Student: The target is an HPr domain-containing protein from Planctomycetota, possibly just one domain of it.

Target sequence: MVEKTVTIQNAHGLHVRPATKLADLAGKFKSQVTIHKDGQDVAARSIIELLTLAAAQGTQLKIRAEGPDAAEAVDAIEKLVNARFGLD

Starting nanobody, numbered sequentially along the chain: QVQLVESGGGLVQAGGSLRLSCAASGYTSSIIWVGWFRQAPGKEREGVAAMFLDDGRQLYADSVKGRFTISRDKGKNTVYLQMDSLKPEDTATYYCAAGIPKPGGKTTLQWGQGTQVTVSS

Structure prediction before any mutation:
């Protein structure tokens, strides 16, 4: 298992557009990716579950991946989050 | 304040259909999306379907695509989940949840109490 902690950077947090981008990216990897917040784990491939995190700007999330490309998956998702999901 | 009440669950044979309802009351104009979730014994809760109320955009889990349909009535106070071609694997407690915006760009969730769906072989 590979794990990294990230902080939500974008002003509106993990709403539908960021959640869609994250889920699409997570789905490109073979590894199972979960996002952890405050004792809650959700599947990163599920836009619907990501919305339940209600992660605002400044929220810390743990990205966890297990599988053959886990390190690549975590690195890619970290880059997406740090780039504010490509949103202004 | 928003309250959500689920109904329409029950026992059904495999291949059958059920329609779940999620009735919203209170300050419902603040809701930006409604979603259906399910949890089977010994399993984690999973997202099933969701609808964004501004444009009607719908999302589905891969496991239910083509079998389940989320919809909304005219009054926009009730969201439905039409479940067709049910399988024993669909047995779970089904919950609806609403996303409600808060100041500062935050979203909070309101959950219903759940309704049981049991699909027998």
């Amino acid at each position: 298992m590979v794990e990294k902690t990230v902080t939500i950077q974008n002003a509106h947090g993990l709403h539908v557009r960021p959640a869609t981008k994250l889920a699409d990216l997570a789905g490109k990897f073979k590894s199972q990716v979960t996002i952890h917040k405050d004792g809650q784990d959700v599947a990163a491939r599920s836009i619907i579950e990501l919305l339940t995190l209600a992660a605002a700007q400044g929220t810390q999330l743990k990205i966890r991946a297990e599988g053959p490309d886990a390190a690549e998956a975590v690195d890619a998702i970290e880059k997406l989050v740090n780039a504010r999901f490509g949103l202004d | 304040q928003v309250q959500l009440v689920e109904s329409g669950g029950g026992l059904v044979q495999a291949g059958g259909s059920l329609r779940l309802s999620c009735a919203a009351s209170g300050y419902t104009s603040s809701i930006i999306w409604v979603g259906w979730f399910r949890q089977a014994p010994g399993k984690e809760r999973e997202g099933v379907a969701a609808m964004f109320l501004d444009d009607g955009r719908q999302l589905y889990a891969d496991s239910v695509k083509g079998r389940f349909t989320i919809s909304r009535d005219k009054g926009k106070n009730t969201v439905y989940l039409q479940m067709d071609s049910l399988k024993p694997e669909d047995t779970a407690t089904y919950y609806c949840a609403a996303g409600i915006p808060k100041p500062g760009g935050k979203t909070t969730l309101q959950w219903g109490q759940g309704t049981q769906v049991t699909v027998s072989s």

All structures and binding effects here are computed predictions rather than measurements.

What does F52->Y do to the nanobody?

Tutor: Predicted affinity falls. F52, in CDR2, rests against the target's V16 and L51, and with tyrosine there is no reliable binding pose. The added hydroxyl may be a poor match for those nonpolar side chains.

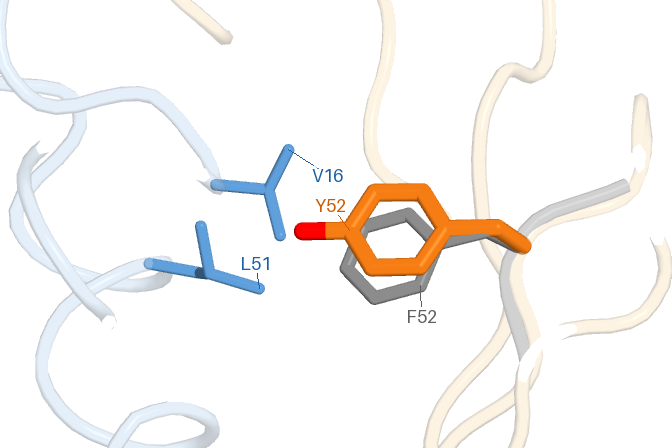
F52->Y overlaid on the earlier pose near target V16 and L51, with the old side chain gray, the new one orange and target residues blue. The close-ups each come from a single predicted structure, whose polar contacts are dashed; the description keeps to bonds found in a majority of the models.

Student: What about W33->F/A50->W/K106->M/T107->H?

Tutor: The predicted effect is negative. Originally, W33 in CDR1 meets target L51 and A50 in CDR2 meets target I48, while CDR3's K106 leans on target A56 and T107 grazes target A54. The variant's placement is uncertain, and no single change can be blamed.

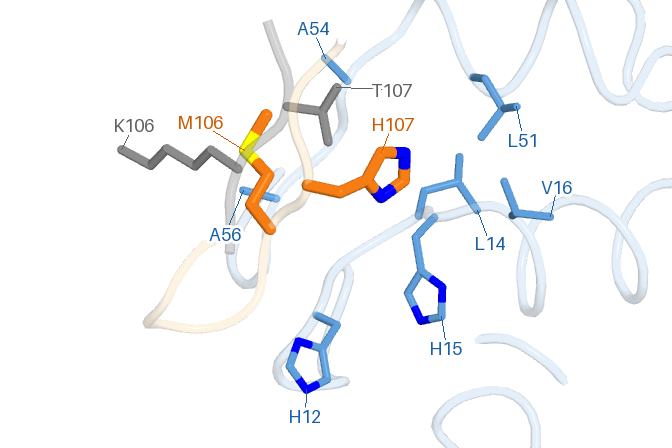
K106->M/T107->H, with target residues including H12, L51, A54 and A56.

Student: And T107->L alone?

Tutor: Predicted affinity falls, and the pose becomes doubtful. Threonine only brushes the target's A54, so that contact hardly explains it. Perhaps its hydroxyl or branched shape supports the loop.

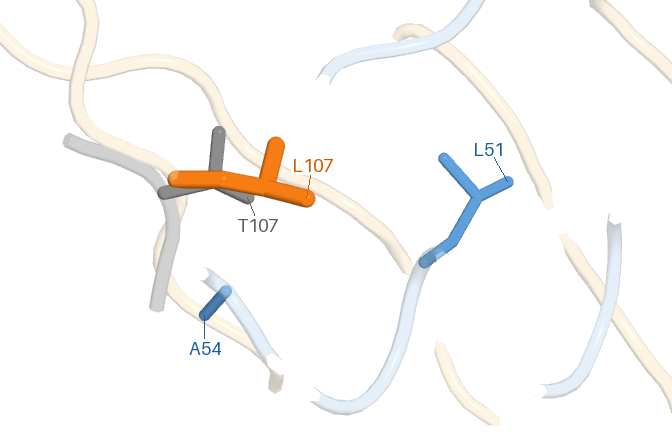
T107->L beside target L51 and A54.

Student: How does K106->G fare?

Tutor: Predicted affinity is about unchanged. Lysine's contact with target A56 gives way to a faint touch on target H12, suggesting that the long, charged side chain contributes little. The starting sequence remains the working design.

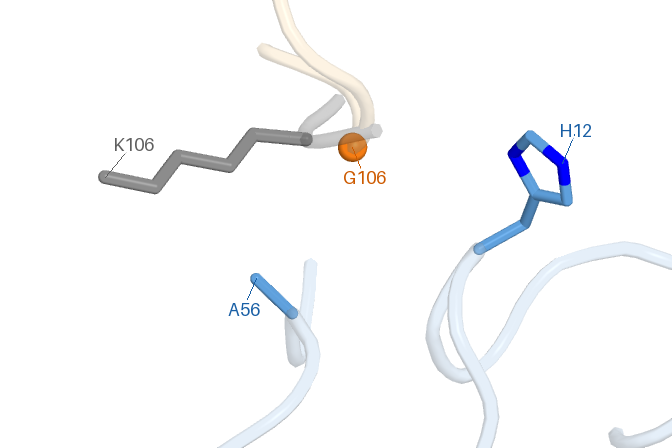
K106->G with target H12 and A56.

Student: What happens with T107->S?

Tutor: This step has a negative predicted effect. The light contact with target A54 gives way to an unresolved pose. Serine keeps the hydroxyl but lacks the methyl group, so a hydroxyl alone seems insufficient.

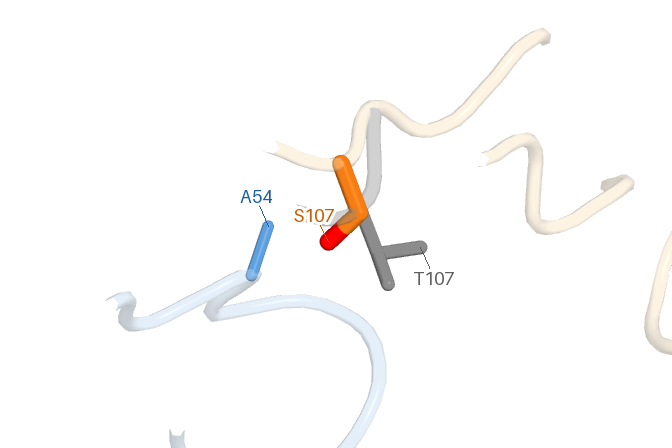
T107->S overlaid on the earlier pose near target A54.

Student: Next is F52->G/L59->Y/K106->Y/L109->Y.

Tutor: Predicted affinity falls sharply, with no dependable pose. Glycine removes the ring that covers target V16 and L51. Tyrosines replace CDR2's L59 against target I47 and I48, K106 against target A56, and CDR3's L109 against target T52. A cavity and crowding are both plausible, but can't be separated.

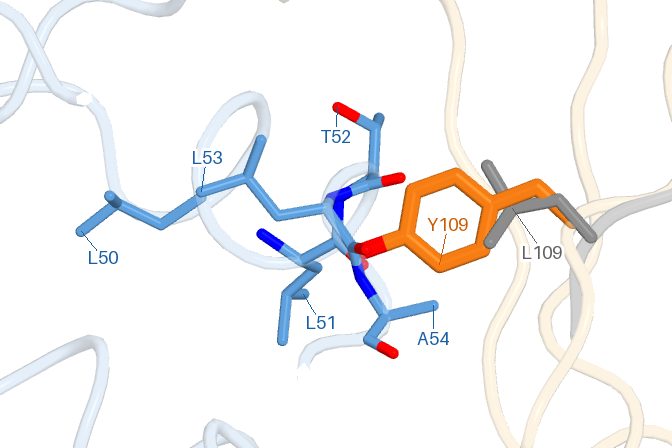
L109->Y overlaid on the earlier pose, with target residues including L51, T52 and A54.

Student: What comes of G104->W/K106->M/T107->I/L109->M?

Tutor: The predicted effect is negative. These CDR3 residues originally skim target A11 and A54 and sit against target A56 and T52. The more hydrophobic loop finds no convincing placement, though which change is responsible is unclear.

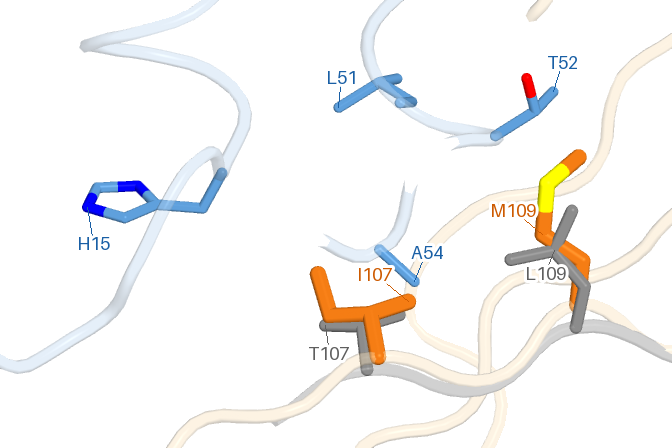
T107->I/L109->M overlaid on the earlier pose near target H15, L51, T52 and A54.

Student: And L59->I/K106->R/T107->D/L109->M?

Tutor: Again predicted affinity falls, leaving the binding arrangement uncertain. Three changes are conservative, but they reshape side chains that meet target I47, I48, A56 and T52. The other puts a negative charge by target A54. Any could contribute.

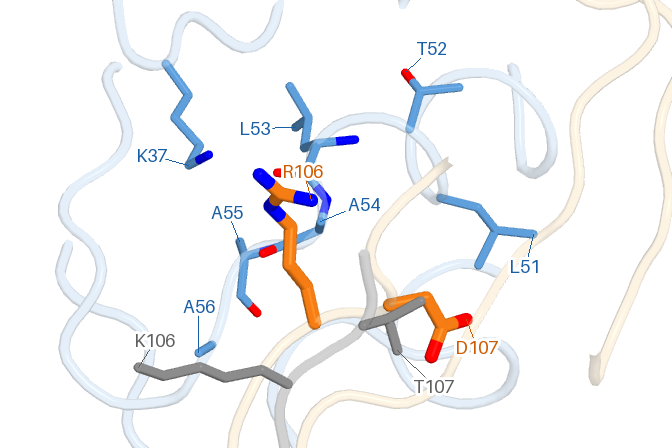
K106->R/T107->D overlaid on the earlier pose, with target residues including K37, A54 and A56.

Student: What does W33->R do?

Tutor: It lowers predicted affinity. Tryptophan lays a broad ring against the target's L51, whereas the arginine variant has no trustworthy pose. A flexible, charged side chain is probably poor cover for leucine.

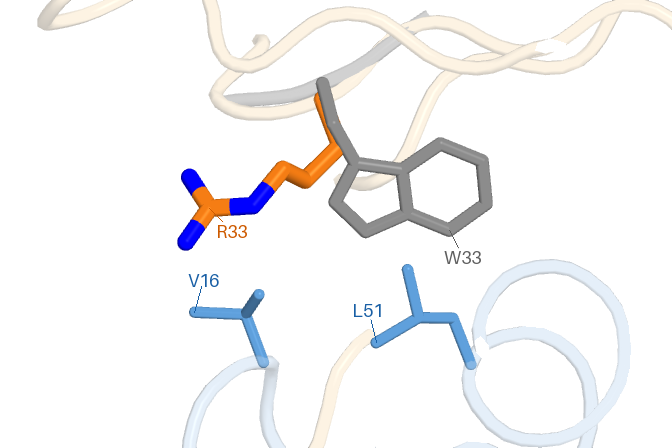
W33->R overlaid on the earlier pose near target V16 and L51.

Student: How about L109->F?

Tutor: The predicted effect is negative. Leucine fits against target T52, and with phenylalanine the docking is unclear. Both are hydrophobic, so the rigid ring may simply be too bulky.

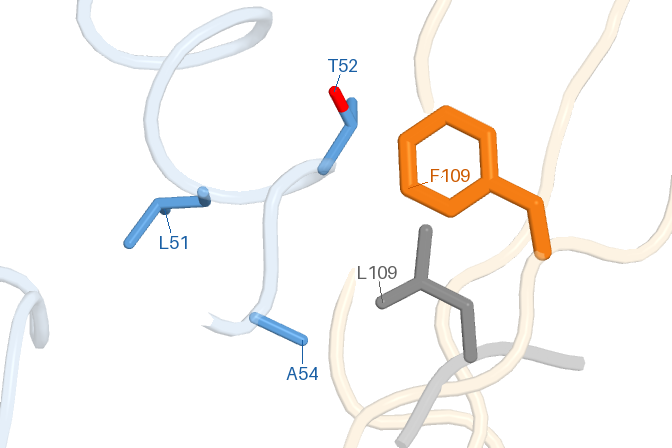
L109->F beside target L51, T52 and A54.

Student: And L109->S?

Tutor: Predicted affinity falls here too, without a settled pose. Small, polar serine presumably can't replace leucine's packing on target T52. Both size and nonpolar character seem to matter.

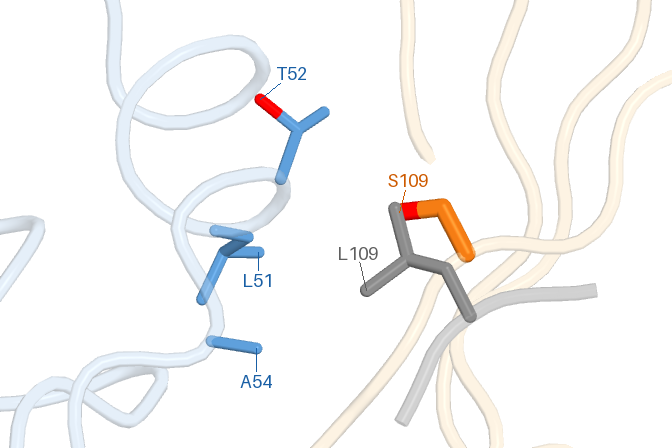
L109->S beside target L51, T52 and A54.

Student: What about F52->M/Q58->L/K102->L/L109->V?

Tutor: Predicted affinity rises, and this becomes the working design. M52 keeps phenylalanine's partners, target V16 and L51, and V109 keeps target T52. Binder positions 58 in CDR2 and 102 in CDR3 have no lasting target contact before or after, and K106 loosens from target A56. Flexible methionine or compact valine may fit better, but the gain belongs to the set.

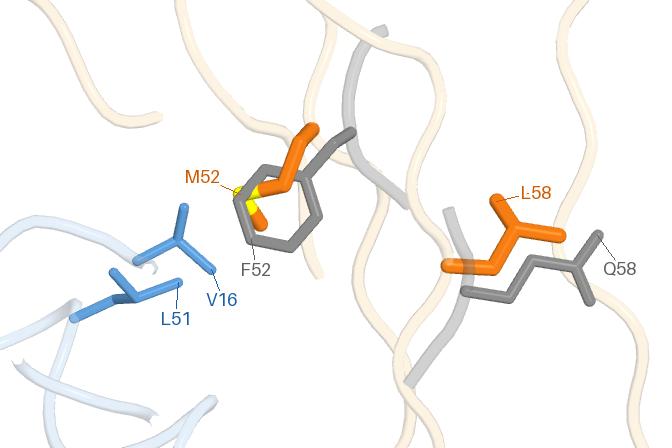
F52->M/Q58->L, with target V16 and L51.

Student: From there, what does R57->L do?

Tutor: The predicted effect is positive, so it joins the working design. This CDR2 arginine grazes target V16, T20 and I47, while leucine grazes only V16. Since no contact is gained, the benefit may come from removing a charge beside a largely nonpolar patch.

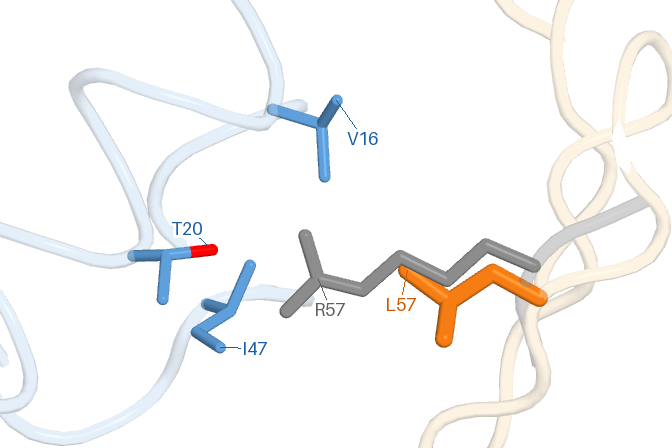
R57->L near target V16, T20 and I47.

Student: Next is W33->G/K106->Y/T107->R/V109->Y.

Tutor: Predicted affinity falls steeply. In the working design, W33 now lies against target L51 and T52, T107 presses on target A54, V109 meets target T52, and K106 just reaches target A56. The variant has no credible pose. Losing the tryptophan ring and enlarging CDR3 side chains could both hurt.

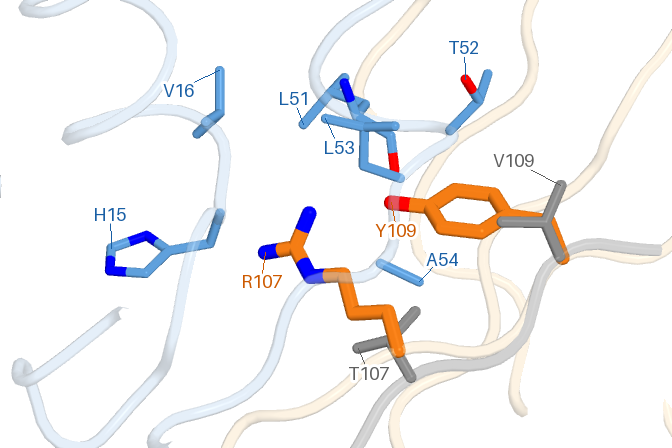
T107->R/V109->Y overlaid on the earlier pose, with target residues including L51, T52 and A54.

Student: What happens with D54->A?

Tutor: Predicted affinity rises, and the working design takes on the change. Neither side chain at this CDR2 position makes steady contact with the target, so contacts don't explain it. An effect on loop shape or overall charge is possible.

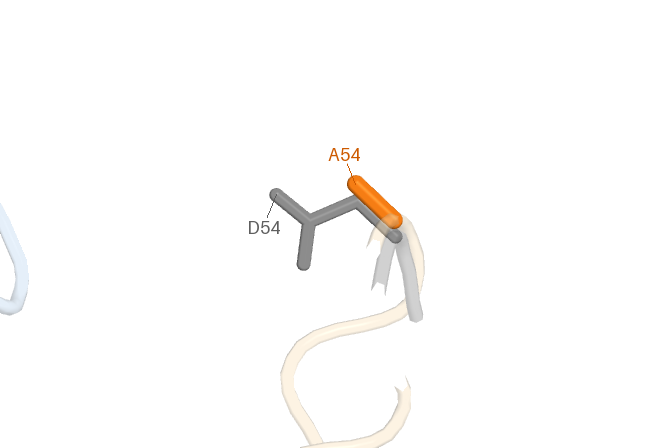
D54->A, with no target residue close enough to draw.

Student: And T107->D?

Tutor: Its predicted effect is negative. Threonine's close contact with the target's A54 dwindles to a slight touch. Aspartate brings charge and lacks the methyl group. As leucine and serine also lose ground here, threonine's compact, branched shape may be what fits.

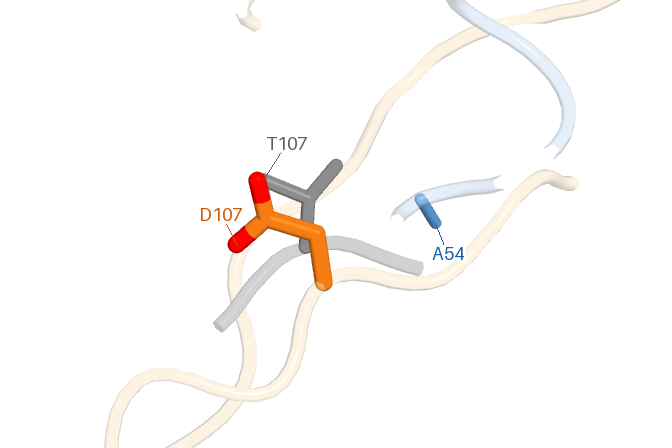
T107->D beside target A54.

Student: How does V109->S fare?

Tutor: There is a large fall in predicted affinity. Valine sits snugly against target T52, but serine scarcely reaches it. This echoes the earlier serine step and suggests that nonpolar packing here is important.

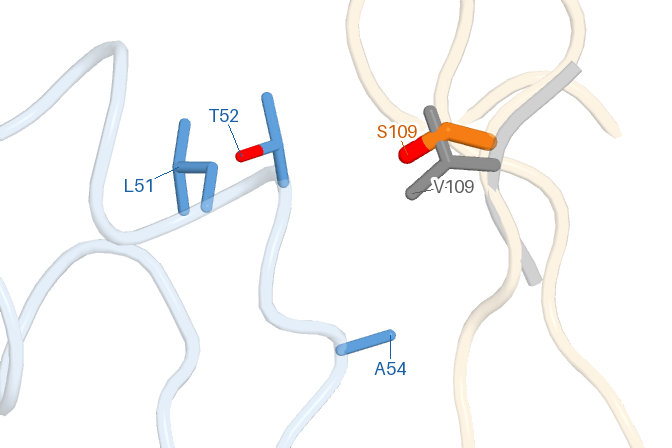
V109->S beside target L51, T52 and A54.

Student: What about T108->V?

Tutor: The predicted effect is roughly neutral, and the working design keeps T108. The two side chains are similar in shape, and neither holds a contact with the target from this CDR3 position.

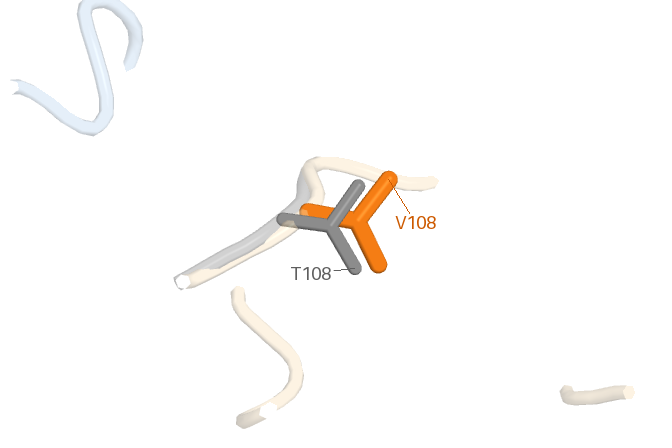
T108->V, with no target residue close enough to draw.

Student: And A50->L?

Tutor: Predicted affinity falls a long way. The binder's A50 touches target I48. Leucine reaches both I48 and L51, but the binder's W33 loses its contact with target T52. The larger side chain probably disturbs the surrounding fit, costing more than its new contact provides.

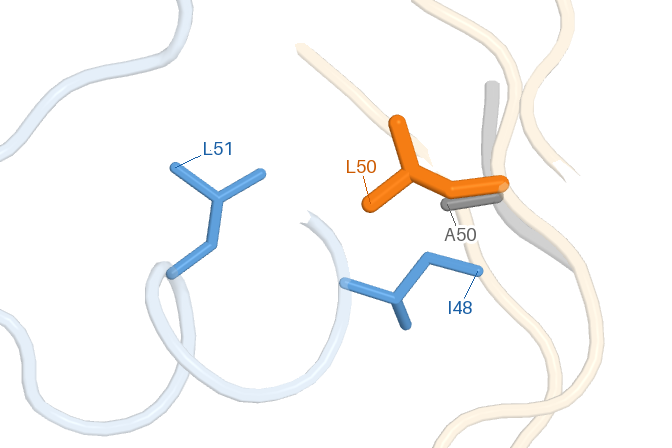
A50->L beside target I48 and L51.

Student: Which design comes out best overall?

Tutor: The working design, carrying F52->M/D54->A/R57->L/Q58->L/K102->L/L109->V. Its predicted affinity is far above the start's, and its modelled interface is confident.

Final sequence: QVQLVESGGGLVQAGGSLRLSCAASGYTSSIIWVGWFRQAPGKEREGVAAMMLADGLLLYADSVKGRFTISRDKGKNTVYLQMDSLKPEDTATYYCAAGIPLPGGKTTVQWGQGTQVTVSS

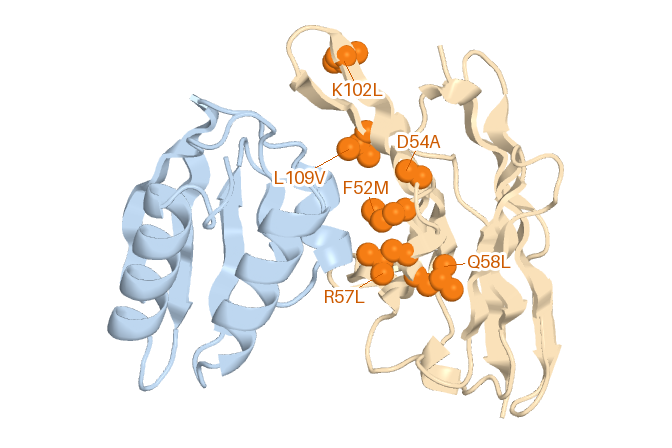
The final complex, with the target pale blue, the binder pale orange and side chains that differ from the start as orange spheres.

Student: So what does this target want from a binder?

Tutor: The predictions favor closely fitted, mostly nonpolar cover for its helical residues V16, I47, I48, L51 and T52. On the binder, that means a broad W33 ring over target L51 and T52, a small A50 against target I48, and a hydrophobic residue such as M52 over target V16 and L51. CDR3 does best with threonine at 107 against target A54 and an aliphatic residue such as valine at 109 against target T52.

The binder's L59 covers target I47 and I48, though it is never changed alone. Its framework contributes too, in positions no step varies: F37 meets target I48 and T52, W111 meets target T52, and the G47 backbone hydrogen-bonds to target E49.

Around the binder's contact face, the predictions favor uncharged L57 and A54, and tolerate glycine at 106 or valine at 108. They disfavor arginine at 33, extra bulk at 50, tyrosine at 52, leucine, serine or aspartate at 107, and phenylalanine or serine at 109.